Scientist: How does a nanobody grip a patch where oily aromatic and aliphatic side chains lie among acids and hydroxyl groups? It has to cover the former without stripping the latter of hydrogen-bond partners. That is the problem at this site, formed by helices and loops of a HIRAN domain-containing protein from Erysipelotrichaceae.

The target sequence, possibly one domain of the protein, is: MNYITIVATHQFFGTDIFKVGQILTGVKEPENSYDSEAIKVVTESDVPCGYIANSVHTVAKGCHSAGRIYDSFENRVKMKVLFIVKNVVIAEIL

The starting nanobody is: EVQLVESGGGLVQPGRSLTLSCAASGFLSDKTLLGWYRQAPGKQRELVAAIYEKKTDYADSVKGRFTISRDNAKNSIYLQMNSLRPEDTALYYCARNNKEGGEYYIVWGQGTQVTVSS

Here is the predicted structure of the unmutated complex.
Amino acid sequence: MNYITIVATHQFFGTDIFKVGQILTGVKEPENSYDSEAIKVVTESDVPCGYIANSVHTVAKGCHSAGRIYDSFENRVKMKVLFIVKNVVIAEIL
Amino acid sequence: EVQLVESGGGLVQPGRSLTLSCAASGFLSDKTLLGWYRQAPGKQRELVAAIYEKKTDYADSVKGRFTISRDNAKNSIYLQMNSLRPEDTALYYCARNNKEGGEYYIVWGQGTQVTVSS
């Protein structure tokens, strides 16, 4: 099972935009100047809502970092929101 | 300081239409993430509509009835609400993503009340 942590939601609309069972898309952002392994999270309508966590400080226990899954897909990967706890959103890569 | 001011709320009968407006004090661009939220008494605030570039997203309960739009030249965001129902009664908030001094934060308006009742 590939669990990931969605973070940086404060850069968007916080965690209020997410619902359990929601299908989201991770999109590689290789031009990201802060992280060459950045994966942006968008809704099914491509509205941005977060990033997949890629540091030891942000990746939740039992989750893979963005870097761990980066080479497992070409550009886009689907995920399903499993649970939302305050400022932590956990999803499963589909 | 960026500010958002909602207007256009009021009391309307079921089945009627209403347009909400939101005036922003800062410049808007296609890269500004904008949205409308609502909060009914005793319920949590929920997303109603969001817009980013030409992409829009809606809560299932309003799809086909509500339309978000923006006019960057007028620094304004709109919510067209058609076929209003009593369950649409809520305080409606405009929201935008903002970045200042390297810090991201969400700017909320004060809200405008929409009441759908006979």
């Amino acid at each position: 099972m590939n669990y990931i942590t969605i973070v940086a939601t404060h850069q968007f609309f916080g965690t209020d935009i997410f619902k359990v069972g929601q299908i989201l898309t991770g999109v590689k952002e290789p031009e990201n100047s802060y992280d060459s392994e950045a994966i942006k999270v968008v809704t099914e309508s491509d509205v941005p809502c977060g990033y997949i966590a890629n540091s030891v400080h942000t990746v939740a226990k039992g989750c893979h970092s963005a870097g761990r899954i980066y080479d497992s897909f070409e550009n886009r990967v689907k995920m399903k929101v499993l649970f939302i706890v305050k400022n932590v959103v956990i999803a499963e890569i589909l | 300081e960026v500010q958002l001011v909602e207007s256009g709320g009021g009391l309307v009968q079921p089945g009627r239409s209403l347009t909400l407006s939101c005036a922003a004090s800062g410049f808007l661009s296609d890269k500004t993430l904008l949205g409308w939220y609502r909060q009914a008494p005793g319920k949590q605030r929920e997303l109603v509509a969001a817009i980013y570039e030409k992409k829009t997203d809606y809560a299932d309960s309003v799809k086909g009835r509500f339309t978000i739009s923006r006019d960057n030249a007028k620094n304004s965001i709109y919510l067209q609400m058609n076929s209003l129902r009593p369950e649409d009664t809520a305080l409606y908030y405009c929201a935008r993503n903002n970045k200042e001094g390297g810090e991201y934060y969400i700017v909320w308006g004060q809200g405008t009340q929409v009441t759908v009742s006979s």

Colleague: Every structure and outcome here is a prediction, and none rests on a binding measurement. Numbering runs sequentially along each chain and follows no antibody scheme.

Scientist: The first variant is Lys55Glu/Tyr105Trp, in the binder's CDR2 and CDR3 loops. What do the original residues touch, and how does it fare?

Colleague: The starting design has no reliable placement on the target, so none of its residues has identifiable partners. The variant ranks worse. Its placement is uncertain too, and the charge reversal cannot be separated from the larger ring. The start remains the working design.

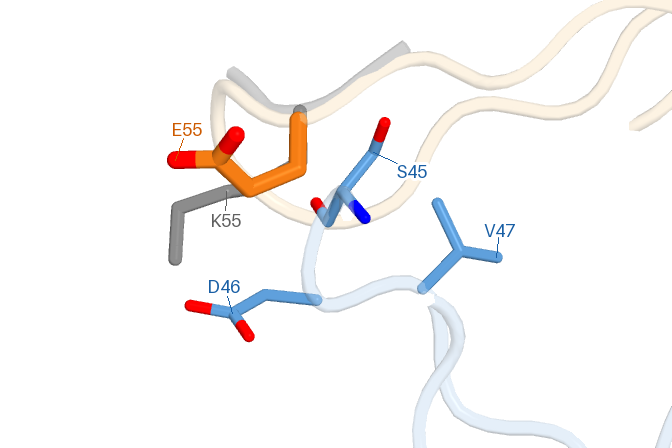
Lys55Glu, with the old side chain gray, the new one orange, and target residues Ser45, Asp46 and Val47 blue. Only one of the repeated predictions is pictured each time, with dashes for its possible hydrogen bonds; the discussion ignores those that don't recur across predictions.

Scientist: What about Asn97Trp, which trades a small CDR3 amide for a bulky aromatic group?

Colleague: That is a predicted loss. Tryptophan offers plenty of surface to bury, but the binder still finds no convincing position, so contacts cannot explain the result.

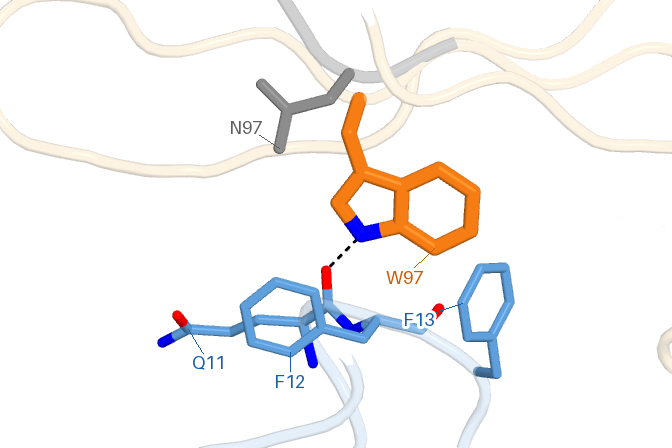
Asn97Trp near target Gln11, Phe12 and Phe13, with the old binder laid onto the new pose.

Scientist: Leu34Val/Lys55Tyr shortens a hydrophobic side chain in CDR1 and replaces a CDR2 charge with a ring. What happens?

Colleague: It underperforms in silico. How it sits on the target is unresolved, and either edit could be responsible.

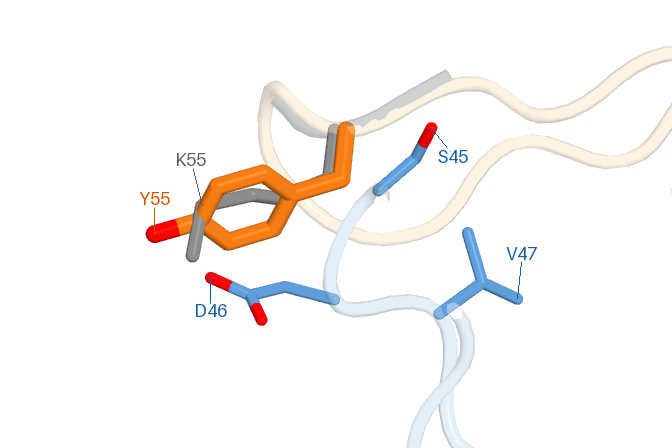
Lys55Tyr with target Ser45, Asp46 and Val47.

Scientist: And Tyr104His, a smaller, more polar ring in CDR3?

Colleague: It is predicted to diminish binding. With no dependable arrangement before or after, I cannot tie that to an interaction.

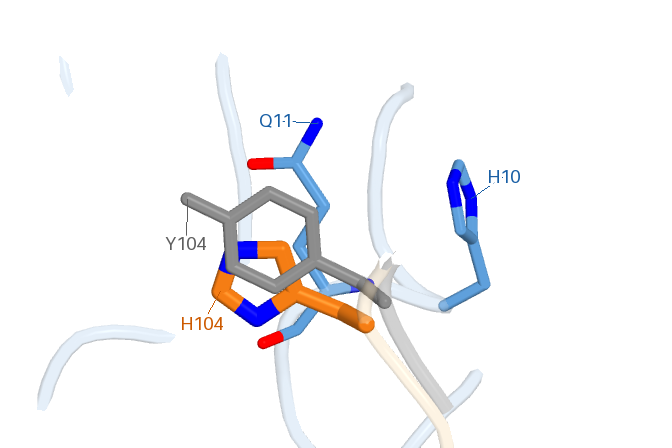
Tyr104His with target His10 and Gln11.

Scientist: Gly35Lys/Asn97Asp adds a positive charge to CDR1 and a negative one to CDR3. How does it compare?

Colleague: It ranks about level with the start and is not kept. It does adopt a defined position: Lys35 hydrogen-bonds to target Ser45 and rests against target Val47, while Asp97 just grazes that serine. Plausible contacts alone evidently need not improve a design.

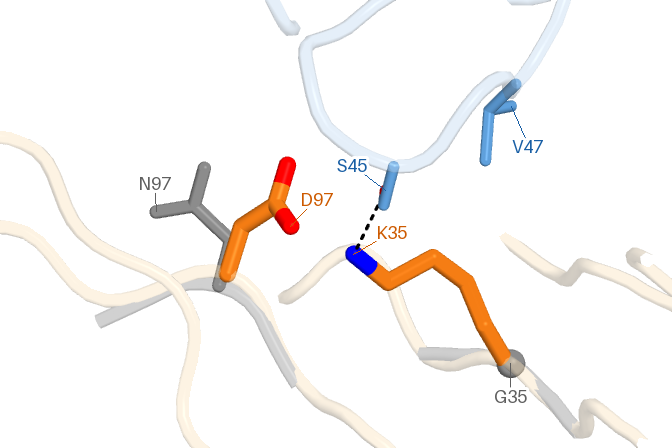
Gly35Lys/Asn97Asp near target Ser45 and Val47, with the old binder laid onto the new pose.

Scientist: What of Leu34Asp/Asp57Lys, putting an acid in CDR1 and reversing a charge in CDR2?

Colleague: The pair is predicted to be damaging, and no trustworthy interface emerges. A charge in place of leucine might disturb the nanobody's own packing, but that is conjecture.

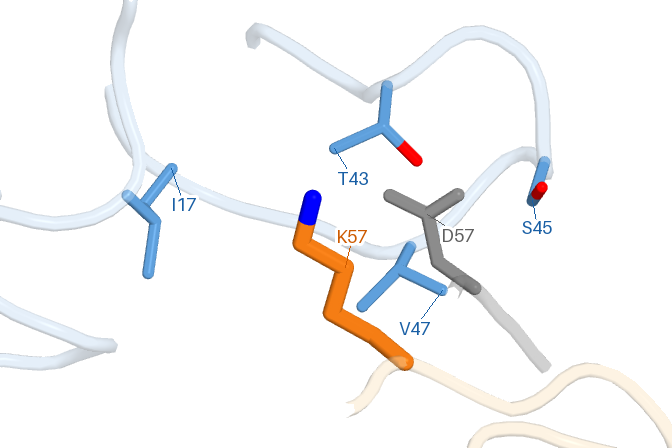
Asp57Lys with target Ile17, Thr43, Ser45 and Val47.

Scientist: Asn97His keeps hydrogen-bonding capacity in CDR3 while adding a ring. Where does it land?

Colleague: It ranks worse than the start, again without a settled placement. Neither ring helps at this position, though the structures do not say why.

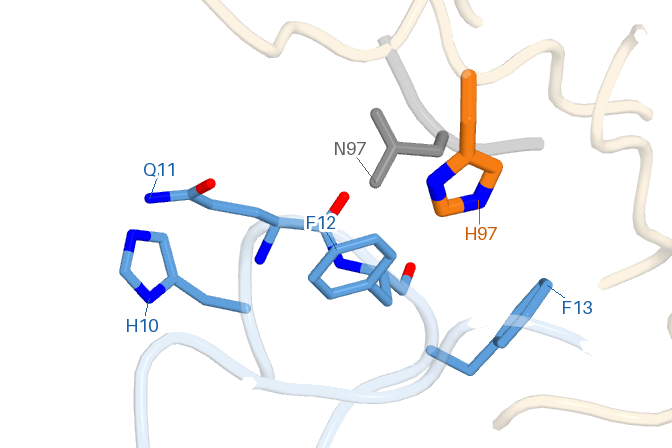
Asn97His with target His10, Gln11, Phe12 and Phe13.

Scientist: Ile106Arg replaces a branched hydrocarbon in CDR3 with a long, charged side chain. What follows?

Colleague: A large predicted gain, and this becomes the working design. The binder now has a defined position, with Arg106 lying against target Phe13. Arginine's reach and flat, positive tip suit aromatic neighbours, which may help anchor the loop.

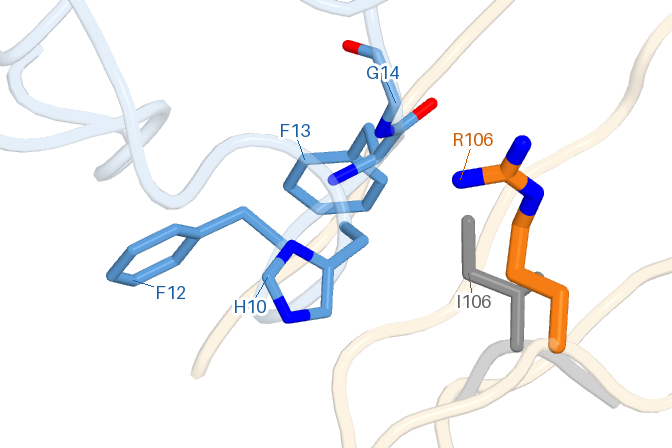
Ile106Arg with target His10, Phe12, Phe13 and Gly14.

Scientist: In that design, Ala50 of CDR2 also touches target Phe13. What does Ala50Val do?

Colleague: It is predicted to be tolerated, with no real advantage, so alanine stays. Valine keeps that contact and reaches target Val47, but binder Leu47 loses touch with target Phe13. The changes may cancel.

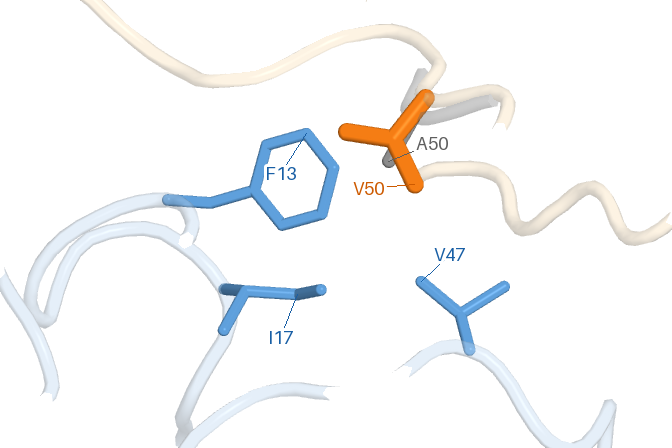
Ala50Val with target Phe13, Ile17 and Val47.

Scientist: Next is Leu33Ala/Asn98Asp. Leu33 in CDR1 sits against target Phe12 and Phe13, while Asn98 in CDR3 has no consistent partner on the target.

Colleague: This variant far outperforms the working design in silico and replaces it, carrying Arg106 along. Ala33 still touches both rings, and Asp98 still lacks a steady partner. Binder Tyr52 now meets target Phe12, binder Asp57 meets target Ser45, and binder Asn97 meets target Gln11. Binder Leu47 leaves target Phe13, and a backbone hydrogen bond from binder Thr56 to target Ser45 disappears. A smaller residue 33 may let its neighbours close in, although this pair alone cannot assign the credit.

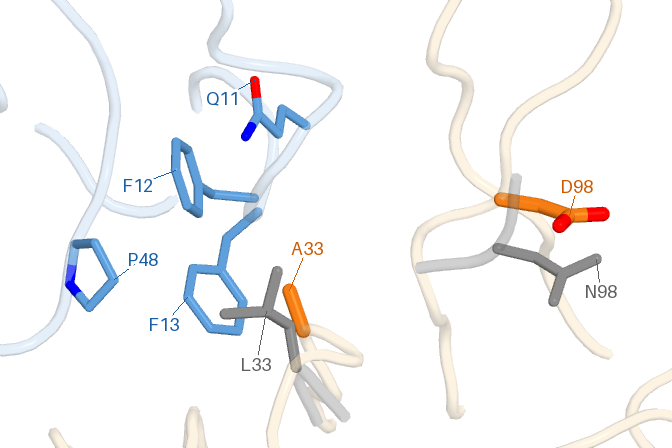
Leu33Ala/Asn98Asp with target Gln11, Phe12, Phe13 and Pro48.

Scientist: How about Ala50Tyr/Tyr104Leu? Ala50 contacts target Phe13, and Tyr104 lies along target His10 and Gln11.

Colleague: It ranks far worse. Leu104 keeps the same partners, and Tyr50 spreads over target Phe13, Ile17 and Val47. Binder Asp57 gains a hydrogen bond to target Ser45, but loses its bond and packing with target Thr43, along with its contact with target Val47. The tyrosine may crowd it aside, though the leucine could also contribute.

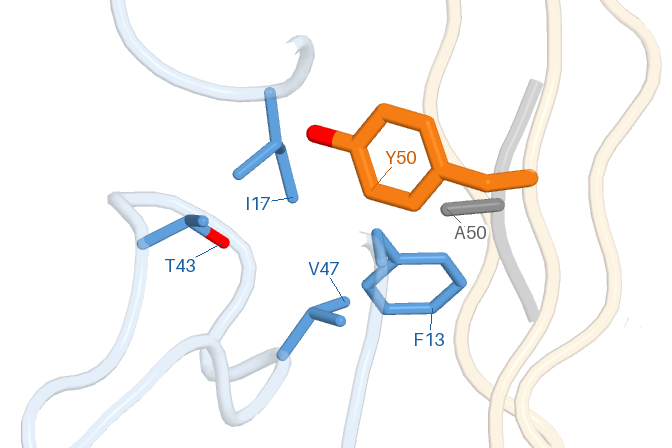
Ala50Tyr with target Phe13, Ile17, Thr43 and Val47.

Scientist: Ala33Met puts a flexible hydrophobic chain where alanine meets target Phe12 and Phe13. What is the result?

Colleague: A predicted loss. Methionine touches both rings and adds target Pro48. Binder Leu47 regains target Phe13 and forms a backbone hydrogen bond with target Asp16, while binder Asp57 bonds to target Ser45. However, binder Tyr52, Asn97 and Arg106 lose their packing against target Phe12, Gln11 and His10, respectively. The extra bulk seems to cost better contacts than it creates.

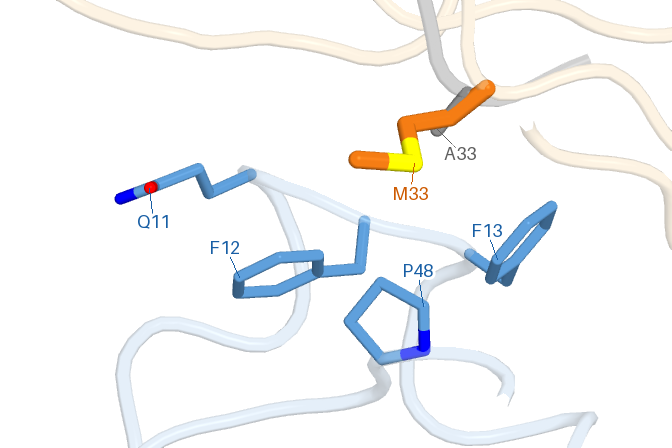
Ala33Met with target Gln11, Phe12, Phe13 and Pro48.

Scientist: Consider Lys55Leu/Arg106Thr. Lys55 rests against target Asp46. Arg106 by now contacts target His10, Phe12 and Phe13 and hydrogen-bonds to the backbone of that Phe12.

Colleague: Together they are predicted to diminish binding. Leu55 touches target Asp46 and Val47, but Thr106 makes no lasting contact. Binder Asn97 leaves target Gln11 and bonds to the target backbone at His10 and Phe12. Threonine is probably too short to do arginine's job, but its effect is not isolated.

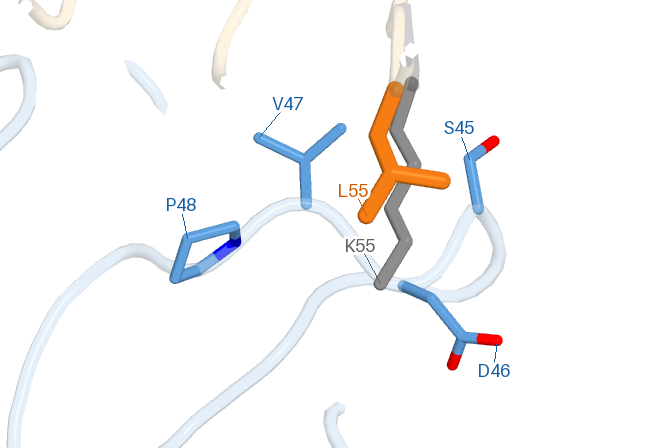
Lys55Leu with target Ser45, Asp46, Val47 and Pro48.

Scientist: Tyr104Asn removes the ring beside target His10 and Gln11. How does that rank?

Colleague: About the same, and the working design keeps tyrosine. Asparagine touches both residues too, suggesting that this polar part of the site does not require an aromatic partner.

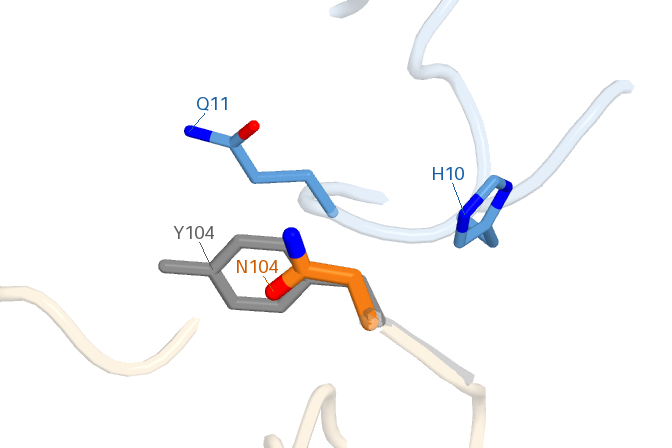
Tyr104Asn with target His10 and Gln11.

Scientist: And Ile51Glu/Tyr52Val in CDR2? Ile51 only brushes target Phe13, whereas Tyr52 lies against target Phe12 and Pro48.

Colleague: The pair is predicted to be tolerated, ranking about level, and is not carried forward. Glu51 remains marginal, while Val52 contacts target Phe13 and Pro48. Binder Glu53 gains a salt bridge to target Lys40, and binder Asp57 loses packing against target Thr43. These shifts may offset one another.

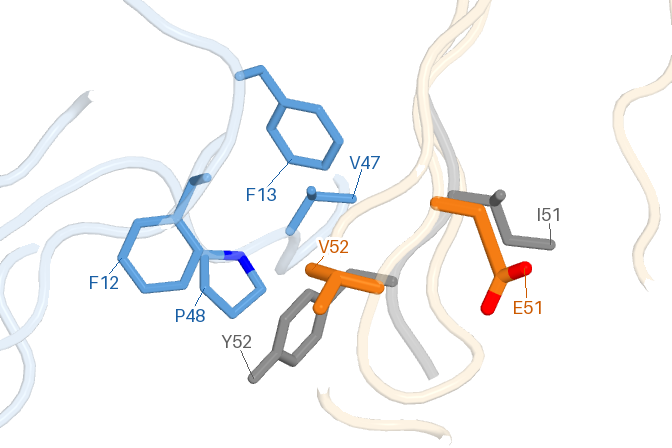
Ile51Glu/Tyr52Val with target Phe12, Phe13, Val47 and Pro48.

Scientist: Binder Asp57 hydrogen-bonds to target Thr43 and nestles against it and target Ser45 and Val47. What does Asp57Leu bring?

Colleague: It underperforms in silico. Leucine contacts target Ile17, Thr43 and Val47, and the backbone of binder Thr56 bonds to target Ser45. But a hydrocarbon side chain cannot keep the hydrogen bond to the threonine, which likely matters more than the added oily contact.

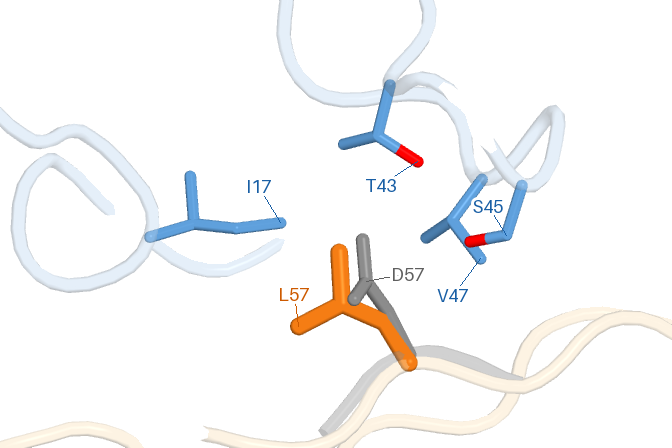
Asp57Leu with target Ile17, Thr43, Ser45 and Val47.

Scientist: Ala33Glu/Asp57Asn places an acid beside target Phe12 and Phe13 and neutralizes the one bonded to target Thr43. What is predicted?

Colleague: A large loss. The binder no longer has a reliable placement, so new contacts cannot be read. Pushing a larger, charged group against the phenylalanines is a plausible cause, but the asparagine may share the blame.

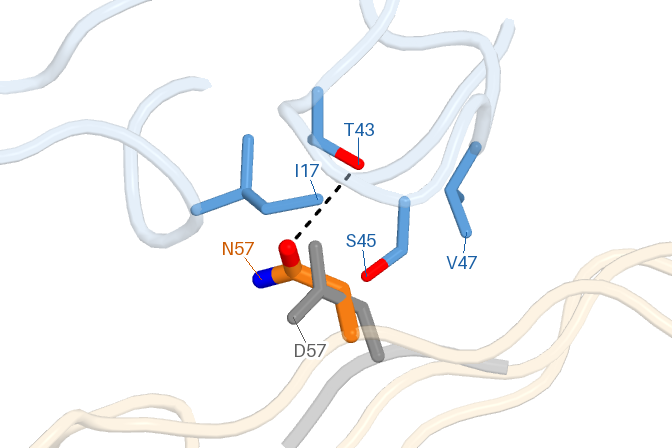
Asp57Asn with target Ile17, Thr43, Ser45 and Val47.

Scientist: What about Ala33Lys alone, with a positive charge by those same rings?

Colleague: It is predicted to be severely damaging. Lysine touches target Gln11, Phe12 and Phe13, and the binder shifts: its Leu47 gains target Phe13 while its Tyr52 loses target Phe12. Cations can pair well with aromatic rings, but there appears to be too little room here.

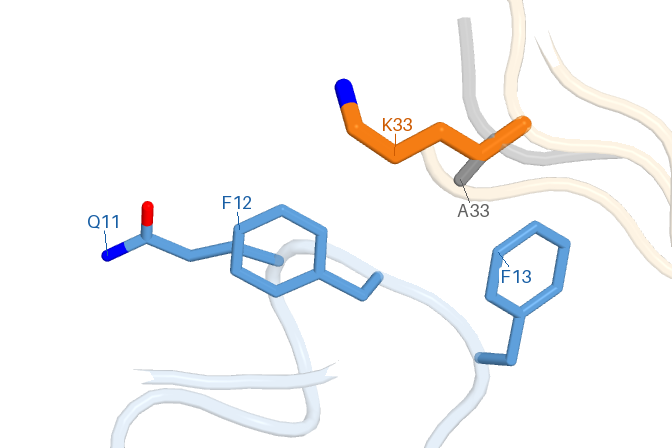
Ala33Lys with target Gln11, Phe12 and Phe13.

Scientist: Ala33Leu restores the original residue against target Phe12 and Phe13 while keeping binder Asp98. How does it fare?

Colleague: It ranks far worse. Leucine touches both rings, and binder Thr56 recovers its backbone bond to target Ser45. Yet binder Tyr52, Asp57 and Asn97 lose the packing they gained with Leu33Ala/Asn98Asp. This isolates alanine as important, probably because it leaves room for those neighbours. Whether Asp98 adds anything remains open.

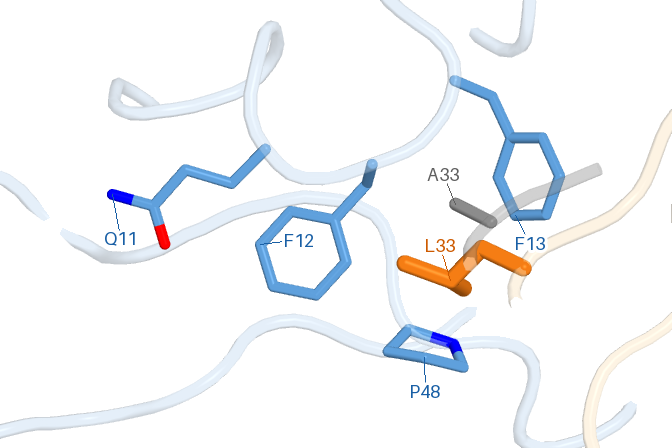
Ala33Leu with target Gln11, Phe12, Phe13 and Pro48.

Scientist: Which design is best overall?

Colleague: Leu33Ala/Asn98Asp/Ile106Arg, which ranks far better than the start and has a confidently predicted interface.

Its sequence is: EVQLVESGGGLVQPGRSLTLSCAASGFLSDKTALGWYRQAPGKQRELVAAIYEKKTDYADSVKGRFTISRDNAKNSIYLQMNSLRPEDTALYYCARNDKEGGEYYRVWGQGTQVTVSS

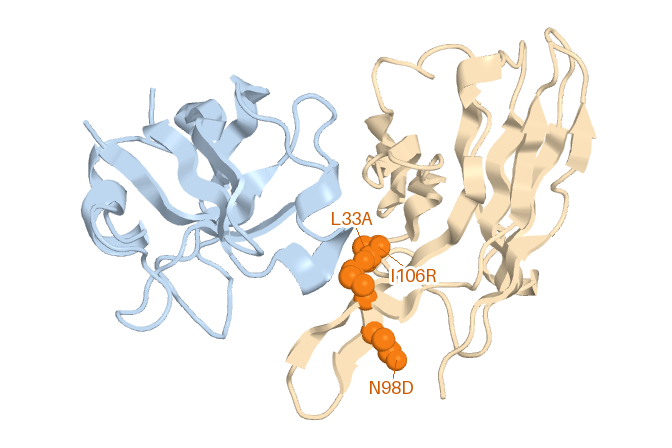
The whole final complex, with the target pale blue, the binder pale orange, and side chains that differ from the start as orange spheres.

Scientist: So what does this target want from a binder?

Colleague: The predictions favor a close fit around target Phe12 and Phe13. That means a small side chain, alanine, at binder position 33, and arginine at 106 to reach both rings and bond to the target backbone. Binder Ala50 and Tyr52 complete that surface. At binder position 57, they favor a polar partner for target Thr43, with aspartate preferred to leucine.

Around this centre, binder Asn97 bonds to the backbone of target Gln11, and binder Lys55 touches target Asp46. The framework contributes too, though no edit probes it: Tyr37 bonds to the backbone of target Phe13, Arg45 forms a salt bridge with target Asp16, and Leu47 lies against target Asp16 and Ile17.

The binder has some latitude, accepting valine at 50, asparagine at 104, or Ile51Glu/Tyr52Val. The predictions argue most clearly against larger residues at 33, whether oily or charged, and, on evidence from paired edits only, against tyrosine at 50 or threonine at 106. They favor side chains that leave their neighbours' contacts intact over those that simply touch more of the target.